Client: An arginine sits midway along a strand of my target, a DUF1643 domain-containing protein, and my 70-residue minibinder meets both its backbone and its side chain.

The target is: MNVMHAQSTMVRSANVSPCGQYLWSFSRTWDGRPRLLVVMFNPPTADHATDDPTILQLCAIASHNGFGGIVVVHGIPLCSRYLGDAIEMTRHAITGRKKDARMLQQNLEVIAAEVRRSGAVLIAWGALARKCPEWFEQVLDTIRSSLPDCATLYCVEKTATGYPMHPMAKGIKSVPKTAALQVW

The starting binder is: MWVDFIFDGDTVTVELSSASGETEIFRRKLDYDSDDKAIFSITDKDGDKLTFTITRKGNELTVIYTYEEN

Here is the predicted structure of the unmutated complex.
């Protein structure tokens, strides 16, 4: 049987809130192998059709480890070029701002759904999570509770302070495009 | 809910999957405009609307979609 796919076609996707303020997920697919689910800190600032260096690094690492694409979700779904806005969203949700709490809860549901259908999950949000430690513990708890028995939770490396390393981490711990995924 | 895409020429298959394992399948022929953009909507079994904007450029397809719970 000749089953034909558009396998030579790069497919980019993004699931954006109707208001444009939240990015629930995005993906890059380059062939028919399984996709790696990646959980990051917050959305990239580039538009959804442009691959910034972090996205390119994730694609390279995923390809090297046998995957045909990535699906990316974020601990904080707010689209902003200011890191402070993402951090403030988690604080405002705690102090009772109902919209922020509702959006963060919806985002956890997106994370859980994507984790449930994944054979491989990479957490890579970096040490910035120390700015929102209770929130990222809840994100990690959501990932753990949603992970299928046959699936593996990965990192590139665990930092000295116990955070999953960001793929663009600099200094003495540079992450190569050929990094092997490690079990978390 | 999960949304998956299968592209075959100018046809896209959209697969909507629920946590319960139920899958809905929608097939659309992409009618690209003069800007290489195609837009369509689907309504799932619960009445929720998904709107898709597909842009082609060379060997690359970009899909931006929204989901609105009814």
């Amino acid at each position: 049987m000749n089953v034909m796919h558009a396998q030579s076609t790069m497919v980019r996707s993004a699931n954006v809130s109707p208001c444009g303020q939240y990015l629930w997920s995005f993906s890059r697919t380059w062939d028919g192998r399984p996709r790696l689910l990646v959980v990051m800190f917050n959305p990239p600032t580039a538009d959804h059709a442009t691959d910034d260096p972090t996205i390119l690094q994730l694609c390279a690492i995923a390809s090297h480890n046998g995957f045909g694409g990535i699906v990316v979700v974020h601990g904080i779904p707010l689209c902003s070029r200011y890191l402070g806005d993402a951090i403030e969203m988690t604080r405002h949700a705690i102090t009772g701002r109902k919209k922020d709490a509702r959006m963060l809860q919806q985002n956890l549901e997106v994370i859980a759904a994507e984790v449930r259908r994944s054979g491989a999950v990479l957490i890579a949000w970096g040490a910035l999570a120390r700015k929102c430690p209770e929130w990222f513990e809840q994100v990690l708890d959501t990932i753990r509770s949603s992970l299928p028995d046959c699936a593996t939770l990965y990192c590139v490396e665990k930092t000295a302070t116990g955070y999953p390393m960001h793929p663009m981490a600099k200094g003495i711990k540079s992450v190569p495009k050929t990094a092997a995924l490690q079990v978390w | 809910m999960w949304v998956d895409f299968i592209f075959d020429g100018d046809t896209v298959t959209v697969e909507l999957s629920s946590a319960s394992g139920e899958t809905e399948i929608f097939r659309r022929k992409l009618d690209y405009d003069s800007d290489d953009k195609a837009i369509f909507s689907i309504t799932d079994k619960d009445g929720d609307k998904l709107t898709f904007t597909i842009t082609r450029k060379g060997n690359e397809l970009t899909v931006i979609y929204t989901y609105e719970e009814n």

Consultant: That is target Arg12, whose strand pairs with the binder's sixth strand. All structures and binding effects here are computed, not measured, and may be mistaken.

Client: The first round is Leu61→Phe. On that sixth strand, binder Leu61 rests against target Thr9 and makes backbone hydrogen bonds with Met10 and Arg12. Would I regret ordering it?

Consultant: Not really; predicted binding is about the same. Phenylalanine keeps those contacts, and binder Phe5 settles against target Ser13. Backbone pairing probably matters more here than the side chain. The starting design remains the current lead.

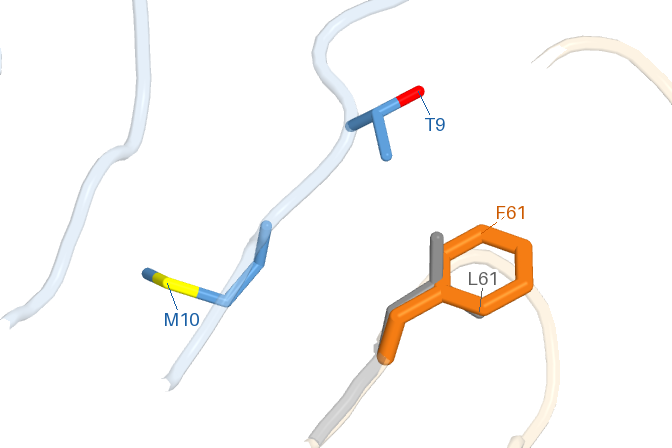
Leu61→Phe beside target Thr9 and Met10, with the old side chain gray, the new one orange and target residues blue. Here and below, any dashes link polar atoms that lie close in one sampled model; the description keeps to bonds found in a majority of the models.

Client: Binder Phe5, on the first strand, only grazes target Ser13. Does Phe5→Tyr tend to improve or spoil binding?

Consultant: It is predicted to spoil it. Tyrosine lies against Ser13 and hydrogen-bonds to it, and the backbone of binder Phe7 gains a bond to target His5. These added contacts don't explain the loss.

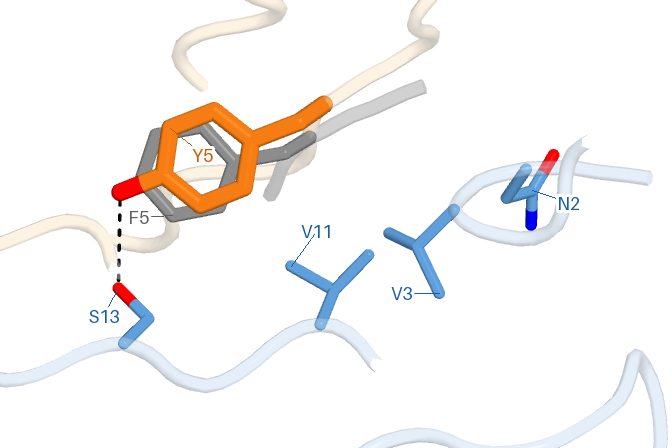
Phe5→Tyr with target Asn2, Val3, Val11 and Ser13.

Client: Next door, binder Asp4 forms salt bridges with target Arg35 and Arg117. What's the likely effect of Asp4→Ile?

Consultant: A large predicted loss, with no reliable placement of the binder. Isoleucine cannot pair with positive charges, so the mutation probably removes an anchor.

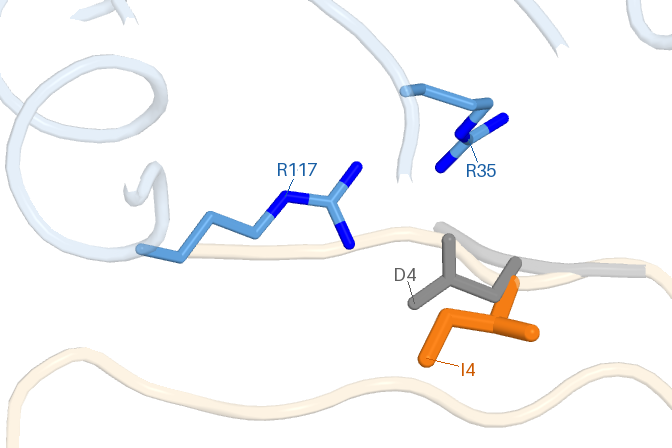
Asp4→Ile laid onto the earlier pose, with target Arg35 and Arg117.

Client: Binder Glu15, on the second strand, has no lasting contact with the target. How's binding affected by Glu15→Thr?

Consultant: Positively, in the predictions, and this becomes the current lead. Threonine makes no lasting contact either, so the interface offers no explanation. Its branched side chain suits strands and may steady the fold.

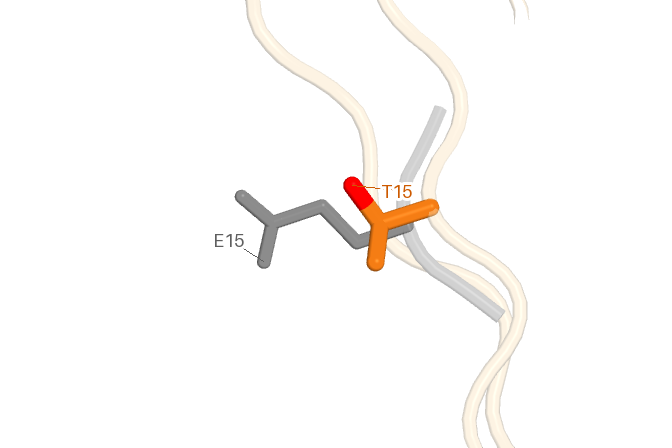
Glu15→Thr, with no target residue near enough to draw.

Client: Binder Asn59, in a loop, bonds backbone to backbone with target Met10, while binder Glu60 touches Met10 and forms a salt bridge with Arg12. What's Asn59→Thr/Glu60→His likely to do to binding?

Consultant: Diminish it sharply, by the predictions. Thr59 keeps the backbone bond and binder Ile64 gains contact with target Val16, but His60 touches Met10 and Arg12 without a salt bridge. The lost charge is a plausible cause, though neither mutation is tried alone.

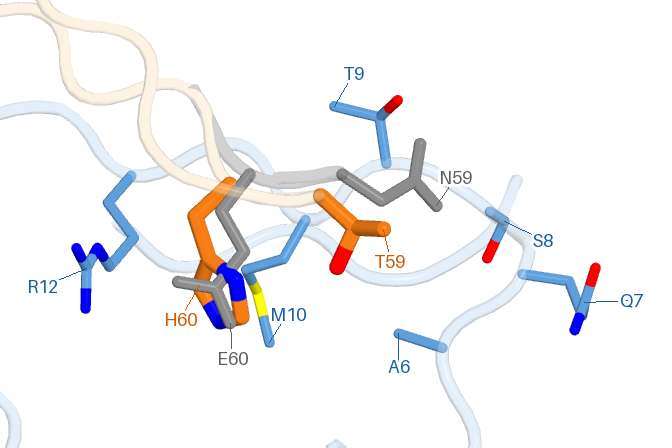
Asn59→Thr/Glu60→His with target residues including Thr9, Met10 and Arg12.

Client: Asp4→Tyr/Phe5→Trp replaces the binder's bridges to target Arg35 and Arg117 and its light touch on Ser13. Would it bind any differently from the current lead?

Consultant: Yes, far more weakly, as modelled. Tyr4 merely brushes target Met1 and Asn2, while Trp5 lies against Asn2 and Ser13, with a backbone hydrogen bond to Asn2. Binder Trp2 loses target Ala113, and binder Phe7 loses target Val11. This fits a need for Asp4, though tryptophan's bulk may contribute.

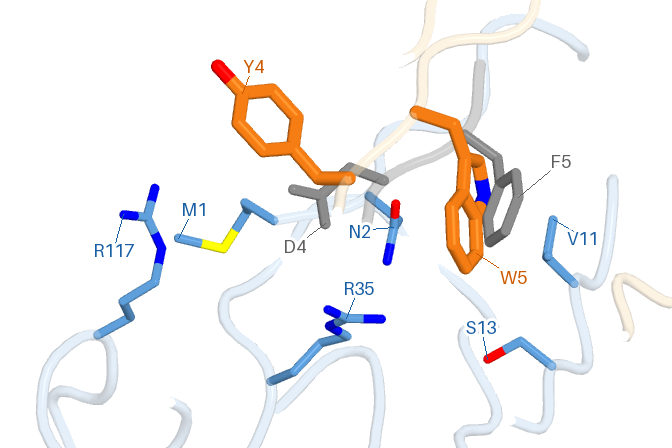
Asp4→Tyr/Phe5→Trp with target Met1, Asn2, Val11, Ser13, Arg35 and Arg117.

Client: Next is Asn59→Lys/Tyr67→Ile. Binder Asn59 has that backbone bond to target Met10, and Tyr67, on the binder's sixth strand, skims target Asn15, Val16 and Pro18. Is this an order I'd regret?

Consultant: No, predicted binding improves, and both mutations join Thr15 in the current lead. Lys59 loses the bond and only grazes target Thr9 and Met10, while Ile67 skims the same residues as before. Binder Ile64 regains its starting contact with target His48. These contacts don't clearly explain the gain, and neither mutation can take sole credit.

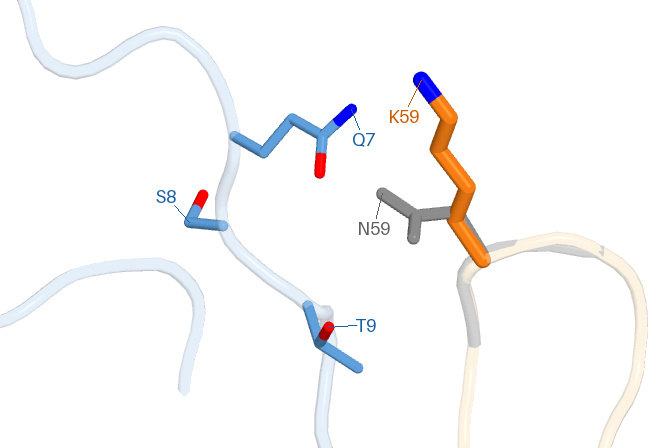
Asn59→Lys near target Gln7, Ser8 and Thr9.

Client: Binder Trp2, on the first strand, leans on Ala113 and Arg117 in a target helix and hydrogen-bonds to Ala113's backbone. Binder Glu60 still meets target Met10 and Arg12. Does Trp2→Val/Glu60→Asp improve or spoil binding?

Consultant: It is expected to spoil it. Val2 touches both helix residues but loses the hydrogen bond. Asp60 keeps its contacts, salt bridge included, and adds a bond to Met10's backbone. This round alone cannot say which shorter side chain is responsible.

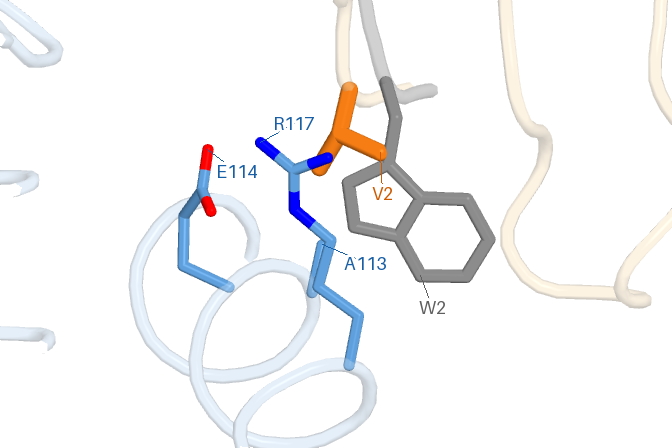
Trp2→Val beside target Ala113, Glu114 and Arg117.

Client: Binder Thr62, on the sixth strand, sits against target Arg12 and Ala49, sharing the arginine with binder Glu60. What's the likely effect of Glu60→Asp/Thr62→Ile?

Consultant: A large loss in predicted binding. The binder shifts: Asp60 now touches target Val16 and hydrogen-bonds to Trp24 and Gln106, while Ile62 meets target Asn15. Changing both partners of Arg12 may loosen what keeps the strands aligned.

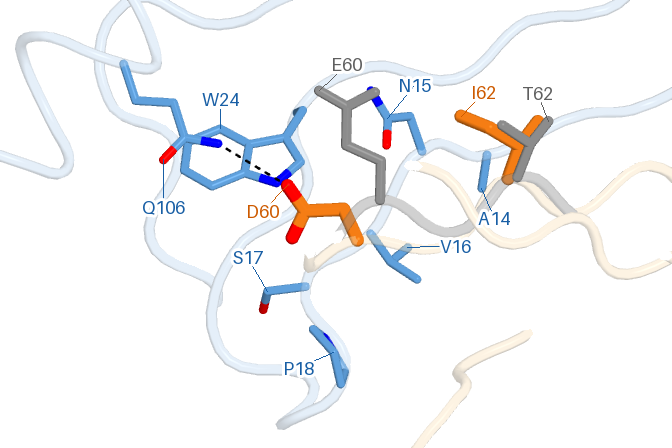
Glu60→Asp/Thr62→Ile, with the old binder laid onto the new pose, near target Asn15, Val16, Trp24 and Gln106.

Client: Binder Phe7, on the first strand, rests on target Val11. How's binding affected by Phe7→His?

Consultant: Negatively, as computed. Histidine hardly reaches Val11, and a smaller, more polar ring is probably a poorer partner for that hydrophobic side chain.

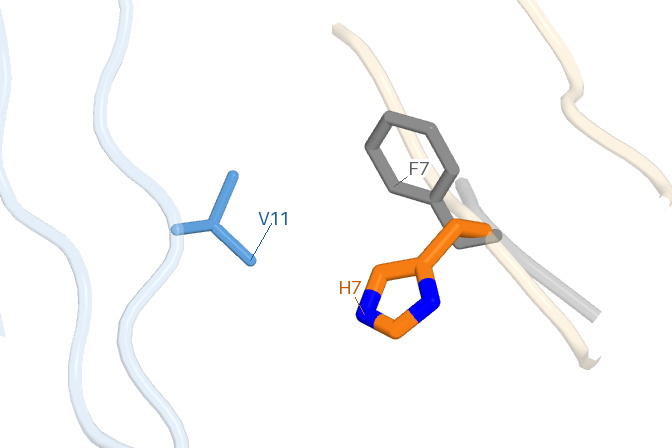
Phe7→His beside target Val11.

Client: Leu61→Phe returns on the current lead, where the leucine still touches target Thr9 and pairs with Met10 and Arg12. What's it likely to do?

Consultant: Likely nothing to predicted binding, so it isn't kept. Phe61 loses Thr9, and binder Phe5 gains target Ser13. The backbone bonds survive, which may explain the tolerance.

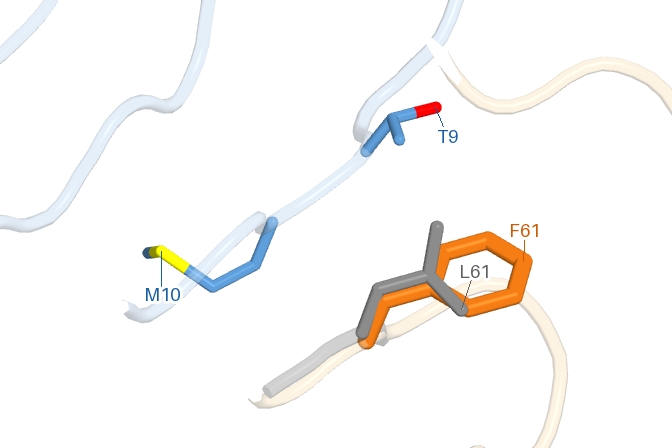
Leu61→Phe with target Thr9 and Met10.

Client: Now Trp2→Val comes alone, replacing the ring that bonds to target Ala113 and leans on Arg117. Would it bind any differently from the current lead?

Consultant: No, essentially no differently in the predictions, so Trp2 stays. Valine nestles against target Ala113, Glu114 and Arg117, and the hydrogen bond seems dispensable. That points to Glu60→Asp, alone or in combination, as the trouble in their earlier pairing.

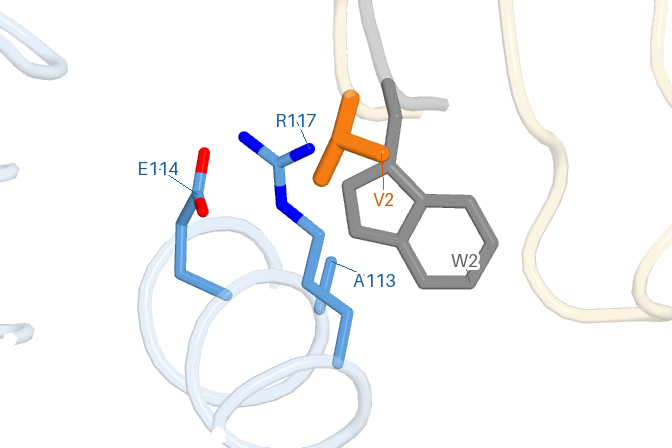
Trp2→Val with target Ala113, Glu114 and Arg117.

Client: Ile39→Val/Leu61→Phe changes a fourth-strand residue with no stable target contact, plus the leucine beside target Thr9. Would I regret ordering that?

Consultant: Not really; computed binding is about unchanged, and the current lead stands. Val39 stays out of the interface. Phe61 again keeps its backbone bonds and loses Thr9, while binder Phe5 meets target Ser13. Both hydrophobic swaps appear tolerated.

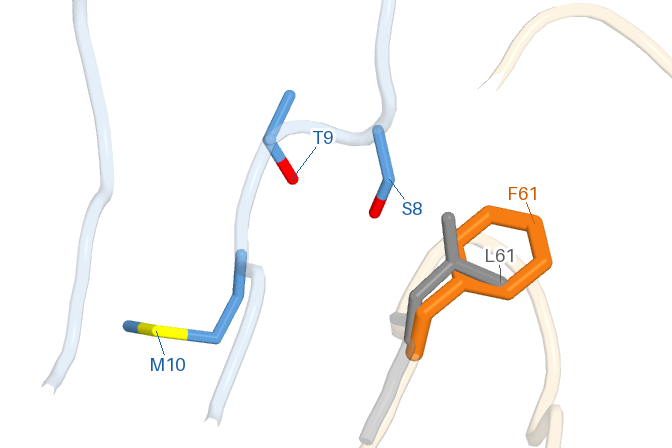
Leu61→Phe near target Ser8, Thr9 and Met10.

Client: Binder Leu61 lies along target Thr9, Met10 and Arg12, and binder Thr62 against target Arg12 and Ala49. Does Leu61→Trp/Thr62→Gln tend to improve or spoil binding?

Consultant: It is predicted to spoil it badly. The binder docks differently, with Trp61 pairing with target Val16's backbone and touching Pro18, and Gln62 against target Asn15. The larger side chains may not fit the original alignment. Both rounds that replace Thr62 move the binder, though neither isolates it.

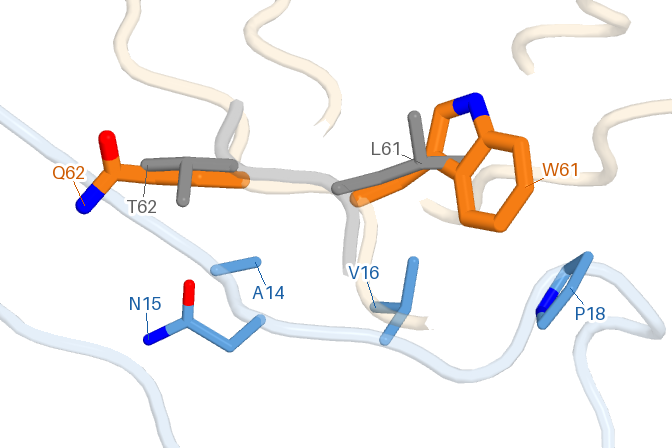
Leu61→Trp/Thr62→Gln, with the old binder laid onto the new pose, near target Ala14, Asn15, Val16 and Pro18.

Client: Midway along the sixth strand, binder Val63 pairs with the backbone of target Arg12 and Ala14 and touches Ser13, while binder Ile64 meets target His48. What's the likely effect of Val63→Tyr/Ile64→Val?

Consultant: A large predicted loss. Tyr63 keeps its contacts and adds target Val11, while Val64 trades His48 for target Ala14 and Val16. Binder Phe7 loses Val11, and binder Asp4 loses its bridge to target Arg35. Tyrosine may crowd the first strand aside, though Val64 could share the blame.

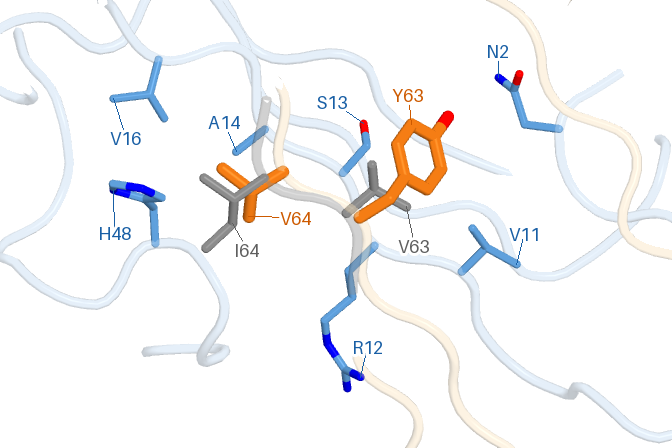
Val63→Tyr/Ile64→Val with target residues including Val11, Ser13, Ala14, Val16 and His48.

Client: Which design comes out best?

Consultant: The one carrying Glu15→Thr/Asn59→Lys/Tyr67→Ile. It is predicted to bind far better than the start, with a confidently modelled interface.

Its sequence is: MWVDFIFDGDTVTVTLSSASGETEIFRRKLDYDSDDKAIFSITDKDGDKLTFTITRKGKELTVIYTIEEN

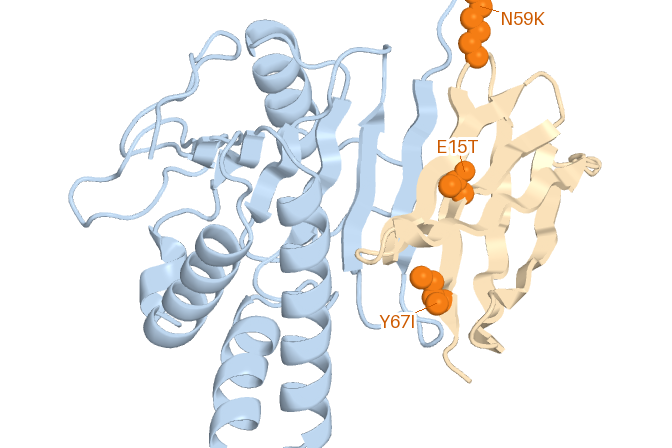
The final complex, with the target pale blue, the binder pale orange and side chains that differ from the start as orange spheres.

Client: What does this target want from a binder?

Consultant: The predictions favor a strand whose positions 61, 63 and 65 pair with the target backbone from Met10 to Val16. Acidic side chains meet the target's arginines: Asp4 for Arg35 and Arg117, and Glu60, apparently better than aspartate, for Arg12. Hydrophobic Phe7 covers target Val11, and position 5 prefers phenylalanine to tyrosine. Compact Thr62 and Val63 look worth keeping, though that evidence comes from paired mutations.

Binder position 2 accepts valine and position 61 phenylalanine, while the gains come at the fringe of the interface or outside it. The predictions argue against removing the acids, making position 7 polar, or crowding the middle of the paired strand.